The starting design was a helical minibinder of 91 residues, modelled against a DUF4406 domain-containing protein.

Target sequence: MTKLFISQPMRGRRMADIVRERKTLVADAAVALQEDEIAVLDTLFDDTDATPLALLARALGKLAEADAVIFAPGWETARGCRMEHLAAEEYGIRIVEG

Starting design: MKEYTLKFYEDLDKIFDIIDDVADEYEENGEDLSEAQKEIVKEILEEMKKEGELEEMYEALKEFAKNTKINPYGDEDGQIFYALLKELGLI

Predicted structure:
Amino acid sequence: MTKLFISQPMRGRRMADIVRERKTLVADAAVALQEDEIAVLDTLFDDTDATPLALLARALGKLAEADAVIFAPGWETARGCRMEHLAAEEYGIRIVEG
Amino acid sequence: MKEYTLKFYEDLDKIFDIIDDVADEYEENGEDLSEAQKEIVKEILEEMKKEGELEEMYEALKEFAKNTKINPYGDEDGQIFYALLKELGLI
Repeated sequence: MTKLFISQPMRGRRMADIVRERKTLVADAAVALQEDEIAVLDTLFDDTDATPLALLARALGKLAEADAVIFAPGWETARGCRMEHLAAEEYGIRIVEG
Repeated sequence: MKEYTLKFYEDLDKIFDIIDDVADEYEENGEDLSEAQKEIVKEILEEMKKEGELEEMYEALKEFAKNTKINPYGDEDGQIFYALLKELGLI
């Protein structure tokens, strides 16, 4: 199963909109990769005391496991997404155009 | 490692589509979902439970809350969804 990392701004958005966007991004990635089976990597981190930088570090660890990464529209406005994008570019993770 | 599929997001989107359709009207009538809508949502959730997706659904909601500072139970959509999860004994 092809492993996908989703980079998506979520601050200030309704849950319904976030979910609908993730559905669209996974479907778009499946088409672009010509894959029927996509597994979205779990970026849930249970450490409530972690700093934003520590959480980014754990997200980058998941990005390193990915076969591909897709960036949601507006990712440029989110610091974490920009860092993930830079990492994908510099370390050669396949970026799927959405 | 927990992984989420397209089917997972398709099912969750259907639930939130139903919730979103009635959320703005809730404040006037004191109603959130019709009995027919509740039945549809329950059928989807029961299917997800049978497929072993329940834990992934809960963790996905926590992810949204943690990463966006959106409490999955803190907006109207989330409160309705939370009440349904409790009704079904899923939380």

All structures and changes in binding described here were computed, and none was confirmed by measurement.

Binder helix 1 lay along a target helix. Its L6, Y9, L12 and F16 covered a largely nonpolar strip that included target M15, V19 and V26, and F64 from binder helix 3 joined in at target M15. The binder's D13, D17, D20 and D77 formed salt bridges with a basic patch made of target R14, R20 and K23. Near the binder's N terminus, Y4 made a backbone hydrogen bond to the target strand at V40. Below, residues belong to the binder unless marked as the target's, and each mutant is compared with the parent sequence, the best design up to that point.

Under K2->E + D77->W, predicted binding was far worse. K2 had lain near target D42, and D77 had paired with target R14. The mutant could not be placed reliably, so its contacts were unknown. Setting one acid beside another and removing a salt bridge were both plausible costs.

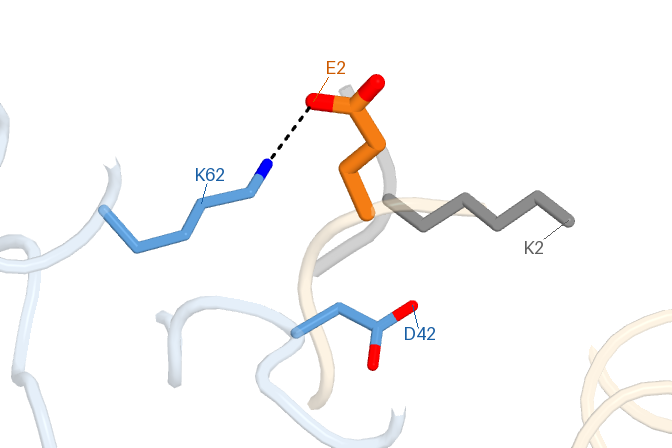
K2->E is shown with target D42 and K62; in all close-ups the old side chain is gray, the new one orange and target residues blue. Only one of the repeated predictions is pictured each time, with dashes for its possible hydrogen bonds; a bond that most other predictions lack is treated as absent in the text.

With L6->Y + F64->Q, the binder's modelled hold loosened greatly. L6 had rested against target K23, V26 and A27, and F64 against target M15. No dependable arrangement emerged for the mutant. Tyrosine may have fitted the leucine's site poorly, while polar glutamine offered less to a methionine than an aromatic ring did.

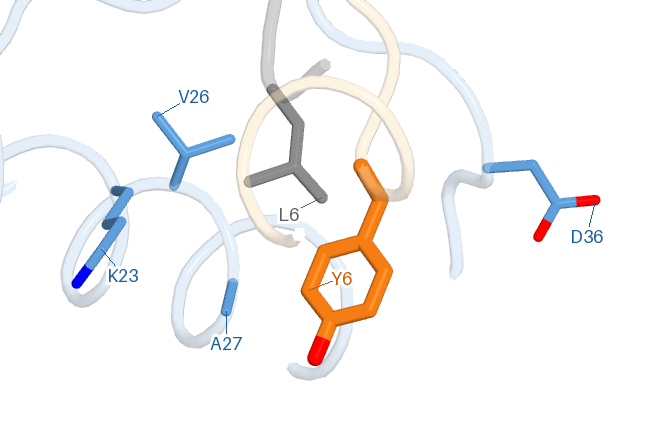
L6->Y is shown with target K23, V26, A27 and D36.

When Y9->I + I70->P was introduced, the computed verdict was severe impairment. Y9 had spanned target R22, K23, V26 and V40, bridging helix and strand, whereas I70 had no lasting partner. The mutant's position was uncertain. Isoleucine probably lacked the ring's reach, and proline may also have strained its loop.

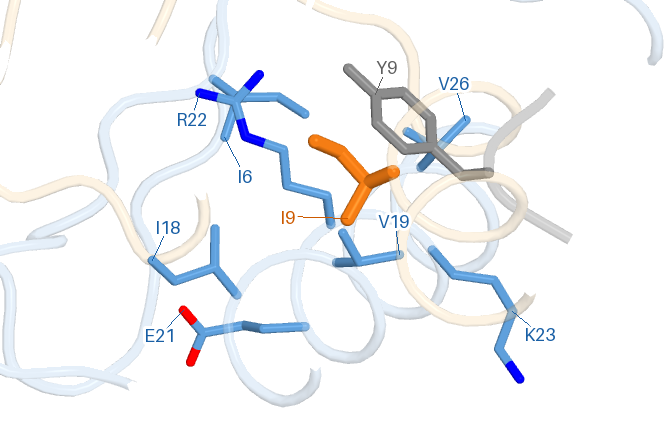
Y9->I is laid onto the parent's pose, with target V19, R22, K23 and V26 among the residues drawn.

With E3->Y + E63->Q included, the binder was predicted to outbind the parent sequence. Y3 kept the contact with target A39 and added target M1. Q63 settled against target L44, where E63 had made no steady contact. Elsewhere, Y4 also reached target L44, and salt bridges formed from K2 to target D42 and from D20 to target R20. More nonpolar surface and less negative charge near the target's acidic loop could both have helped, though neither substitution was tested alone. Both were carried forward into the new parent sequence.

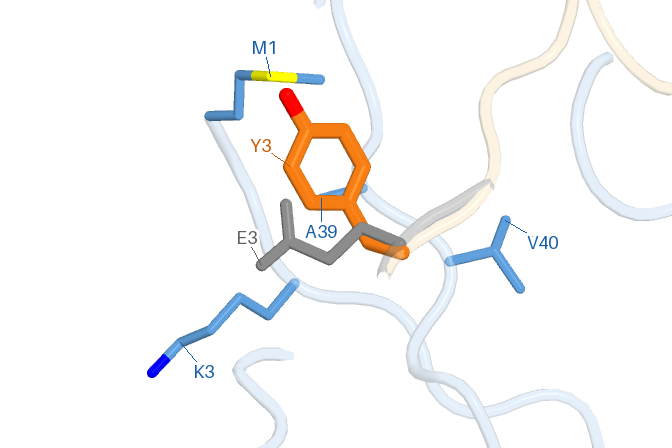
E3->Y is shown with target M1, K3, A39 and V40.

Following K2->Q + Q63->N, the complex was predicted to be less stable. Q2 still touched target D42 but had no charge for a salt bridge. N63, one methylene shorter than glutamine, only grazed target L44, and Y4 lost that residue too. Charge at one position and reach at the other were the likely losses.

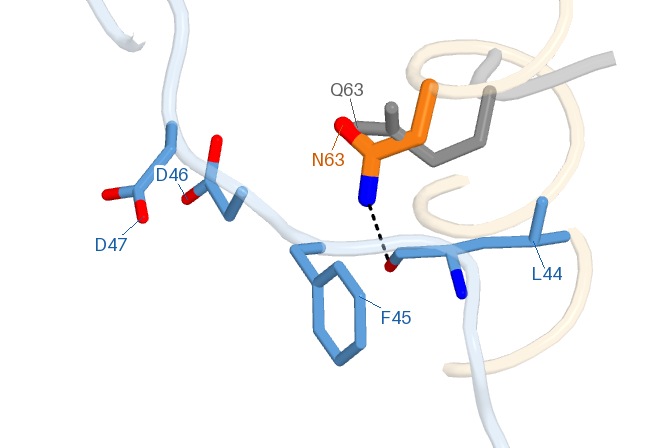
Q63->N is shown with target L44, F45, D46 and D47.

Under A65->Y + D77->S, computed binding was worse. Tyrosine made no more of its faint contact with target M15 than alanine had, while serine gave up the salt bridge to target R14. The added bulk apparently bought nothing to offset the missing charge pair.

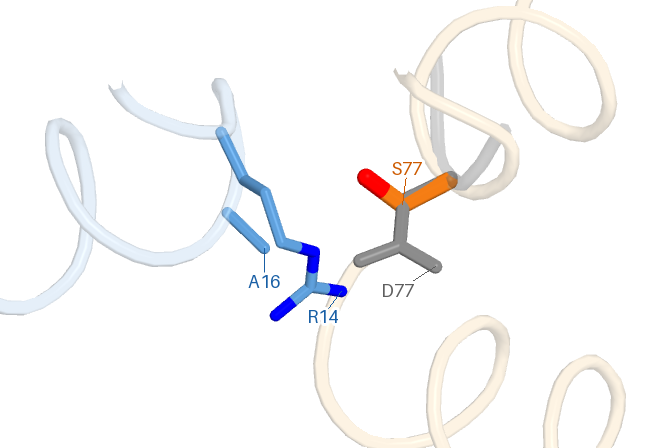
D77->S is shown with target R14 and A16.

With M1->G + D13->A, the predicted hold on the target loosened. Glycine dropped the contact that M1 had made with target L41. D13 had bridged to both target R20 and K23, which alanine scarcely reached. A new backbone hydrogen bond between K2 and target D42 seemed too little compensation.

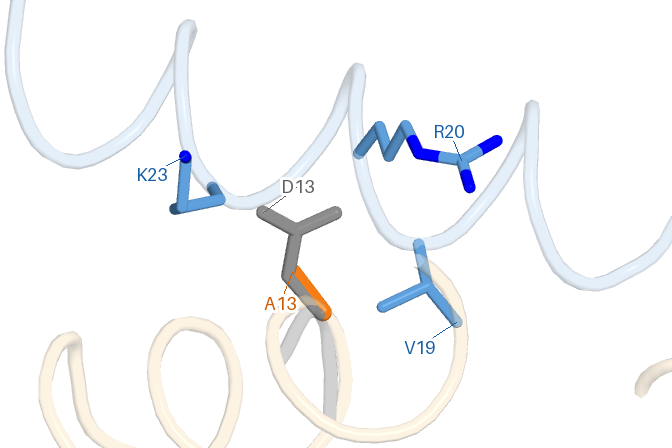
D13->A is shown with target V19, R20 and K23.

When Y9->P + G74->R was introduced, the prediction was a large loss of binding. In this parent sequence, Y9 supplied a hydrogen bond to target R22 as well as its packing, and G74 skimmed target M15. The mutant had no trustworthy placement. Proline removed the ring and probably disturbed helix 1, since it cannot donate a backbone hydrogen bond. Arginine may also have been unwelcome near the basic patch.

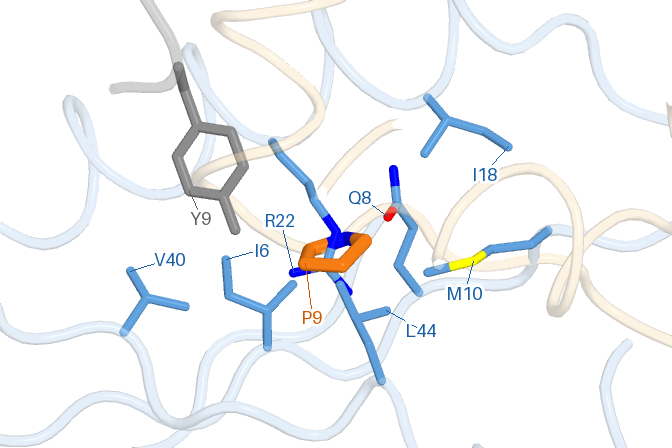
Y9->P is laid onto the parent's pose, with target I18, R22, V40 and L44 among the residues drawn.

Carrying Y4->N + D75->W, the binder was expected to underperform the parent sequence. Y4 had held the backbone of target V40 and leaned on target D42 and L44, while D75 had lain against target R14 and hydrogen bonded to the backbone of target M15. In the mutant the binder shifted: N4 merely brushed target D36, W75 had no steady partner, and neighbouring K2 and Y3 lost contacts. Y4, D75 or both may therefore have helped fix the binder's position.

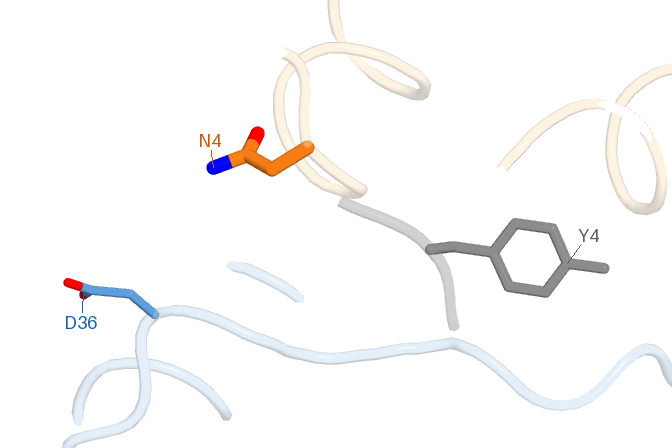
Y4->N is shown with target D36, the parent binder being laid onto the mutant's pose.

Following L61->M + Y73->F, the modelled complex was less stable. Position 61 touched target M15 before and after, and position 73 engaged the target in neither case. Packing was lost elsewhere, including L6 with target A27 and F16 with target V19, but the contacts at the substituted sites did not explain the result.

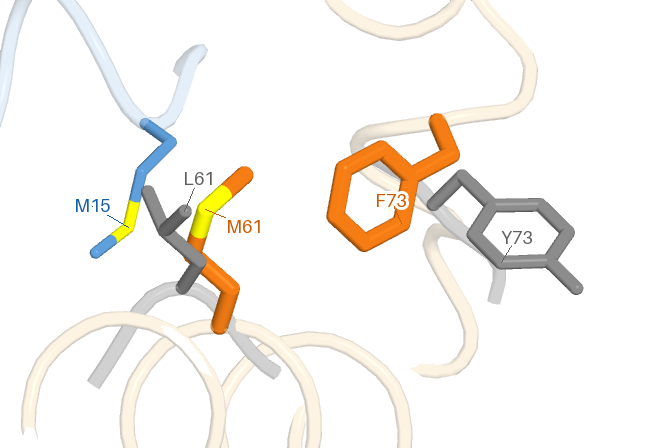
L61->M + Y73->F is shown with target M15.

Under K2->W + F16->A, predicted binding fell sharply. K2 had paired with target D42, and F16 had covered target M15, A16 and V19. The mutant's binding mode was unresolved, but tryptophan could not supply the charge, and a lone methyl group presumably left much of that hydrophobic surface uncovered.

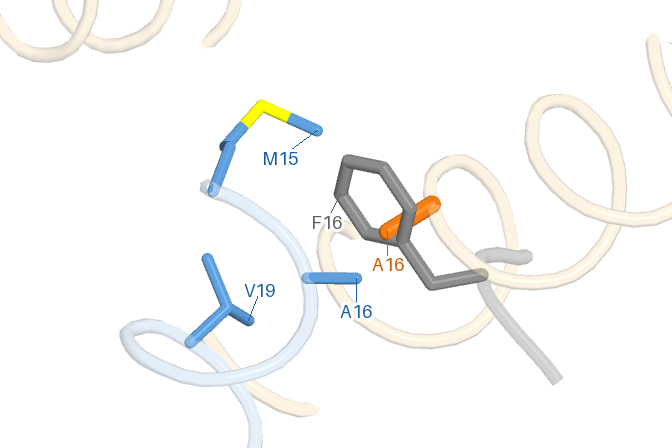
F16->A is shown with target M15, A16 and V19.

With F64->W + A65->F, the computed hold weakened. In the parent sequence, F64 nestled among target M10, M15, I18, V19, R22 and L44. Tryptophan retained only target M15 and L44, and F65 found no steady contact. Larger rings thus touched less of the target, suggesting that phenylalanine at position 64 already filled the available space.

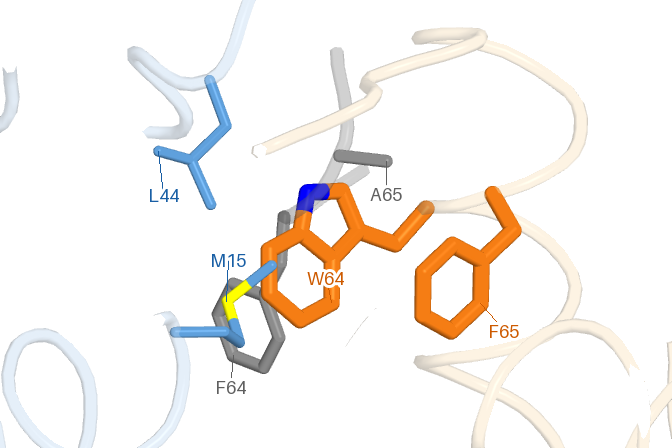
F64->W + A65->F is shown with target M15 and L44, the parent binder being laid onto the mutant's pose.

When Y4->L + D13->H was introduced, the predicted verdict was heavy impairment. L4 preserved the backbone bond to target V40 but lost the packing against target D42 and L44, and K2 let go of target D42. H13 still lay against target R20 and K23, without either salt bridge. Occupying these sites was apparently insufficient without the ring and the negative charge.

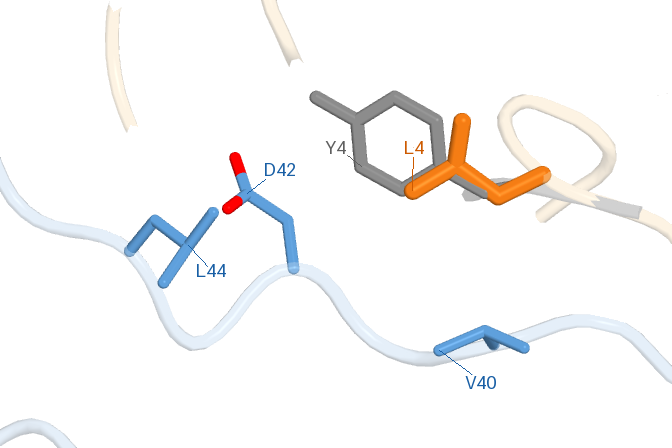
Y4->L is shown with target V40, D42 and L44.

With F16->L + I70->K included, the binder was expected to fall far short of the parent sequence. L16 kept target A16 and V19 but no longer reached target M15. Position 70 exchanged a glancing contact with target R13 for one with target R11. Reduced hydrophobic cover, a positive charge beside an arginine-rich loop, or both could have been responsible.

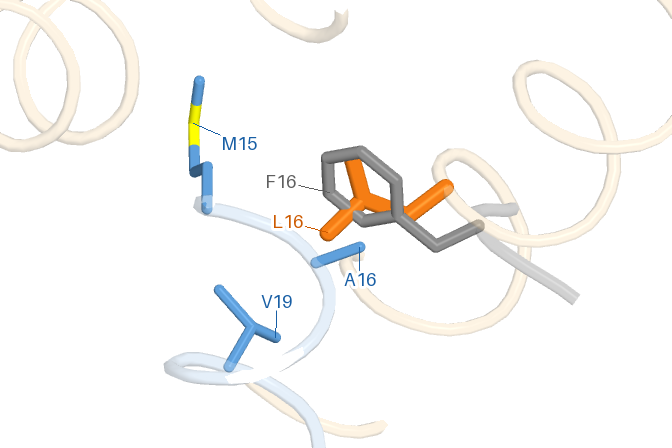
F16->L is shown with target M15, A16 and V19.

Following P72->K + Y73->W, the complex was predicted to be more stable. Neither old residue had a steady target contact; K72 made none either, and W73 only grazed target M15. Direct contacts therefore explained little. Nearby, however, A65 closed onto target M15 and I70 onto target G12, so the loop may have settled more favorably, even as D20 lost its bridge to target R20. Both substitutions were carried forward into the parent sequence.

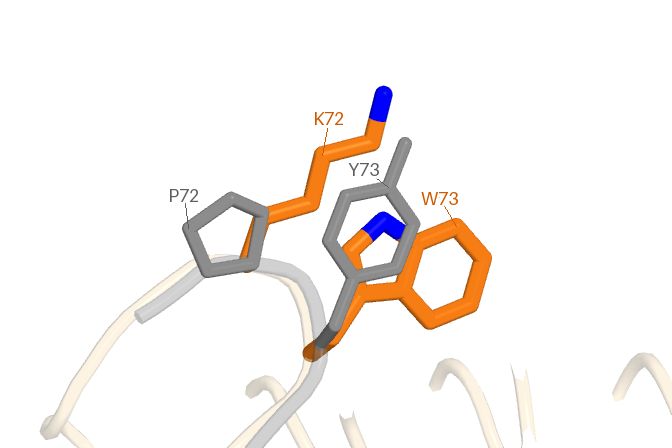
P72->K + Y73->W is shown, with no target residue close enough to be drawn.

Under F8->Q + G78->A, modelled binding was much worse. Position 8 had no steady target contact in either form, and A78 lost the glycine's slight touch on target M15. Helix 3 suffered more, with Q63, F64 and A65 parting from target L44, R22 and M15, respectively. This suggested an indirect effect, perhaps through the packing of the binder's own helices.

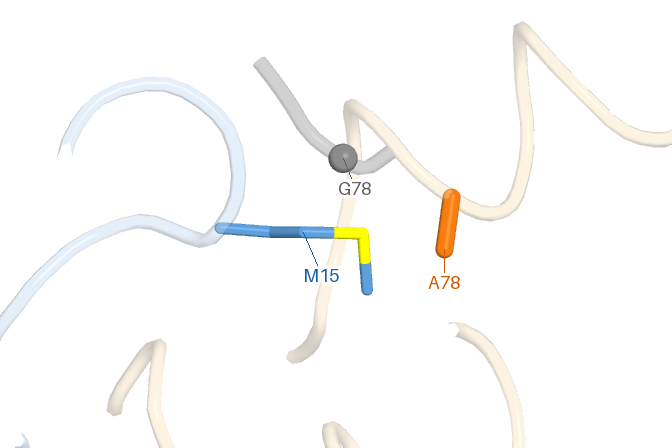
G78->A is shown with target M15.

With T68->V + D75->T, the predicted hold loosened markedly. The backbone hydrogen bond from T68 to target G12 disappeared; valine has the same backbone groups, so the local geometry had presumably changed. T75 stayed against target R14 but lost the aspartate's salt bridge to it and its hydrogen bond to the backbone of target M15. A new bond from D77 to the backbone of target A16 apparently did not make up the difference.

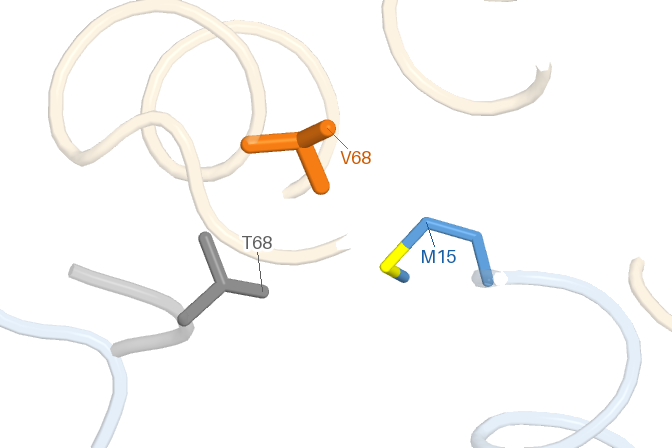
T68->V is shown with target M15, the parent binder being laid onto the mutant's pose.

When L6->I + I70->P was introduced, computed binding was greatly impaired. I6 kept target V26 and met target I38, but left target K23 and A27. P70 lost target G12, and adjacent K69 lost target R11. Branching closer to the backbone may have spoiled the fit at position 6, while proline may have restricted the loop.

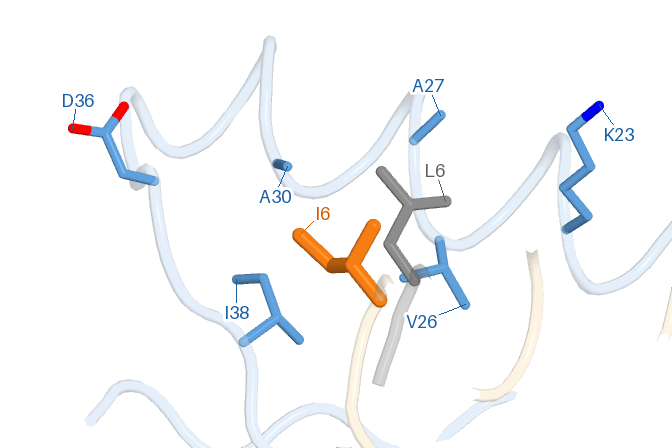
L6->I is shown with target K23, V26, A27, A30, D36 and I38.

Carrying E10->A + D13->E, the binder was predicted to underperform the parent sequence. A10 still touched target K23, although without the glutamate's complementary charge. E13 kept the salt bridge to target K23 but lost the one to target R20, which paired with D20 instead. The shorter aspartate seemed better placed to serve both basic residues.

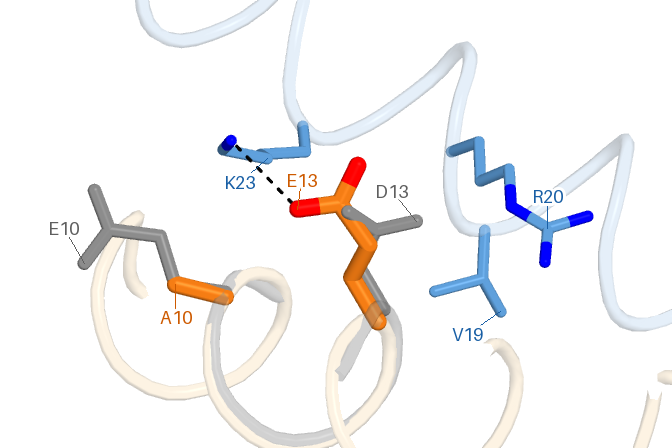
E10->A + D13->E is shown with target V19, R20 and K23.

The best design overall carried E3->Y + E63->Q + P72->K + Y73->W. It was predicted to bind far better than the starting design, and its interface was modelled with confidence.

Final design: MKYYTLKFYEDLDKIFDIIDDVADEYEENGEDLSEAQKEIVKEILEEMKKEGELEEMYEALKQFAKNTKINKWGDEDGQIFYALLKELGLI

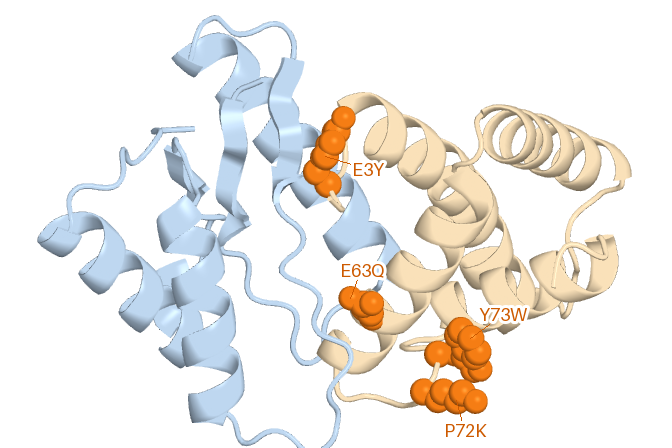
The whole final complex is shown with the target pale blue, the binder pale orange and the side chains that differ from the start as orange spheres.

Because substitutions always came in pairs, the preferences of single positions remained inferences. The predictions favored a closely fitted hydrophobic centre: leucine at position 6 against target V26 and A27, tyrosine at 9 between the target's helix and strand, and phenylalanines at 16 and 64 around target M15 and V19. Around that centre they favored complementary charges, with aspartate at 13 for target R20 and K23, aspartates at 75 and 77 for target R14, and lysine at 2 for target D42. At the edges they favored tyrosines at 3 and 4 along the target strand, glutamine at 63 against target L44, and T68 and I70 beside target G12, perhaps supported by the K72 and W73 pair.

The changes to avoid, as far as the predictions went, were shrinking or enlarging the central aromatic residues, removing the charges at 2, 13, 75 or 77, and placing proline at 9 or 70. They also gave no reason to assume that a conservative exchange, or one away from the interface, was harmless.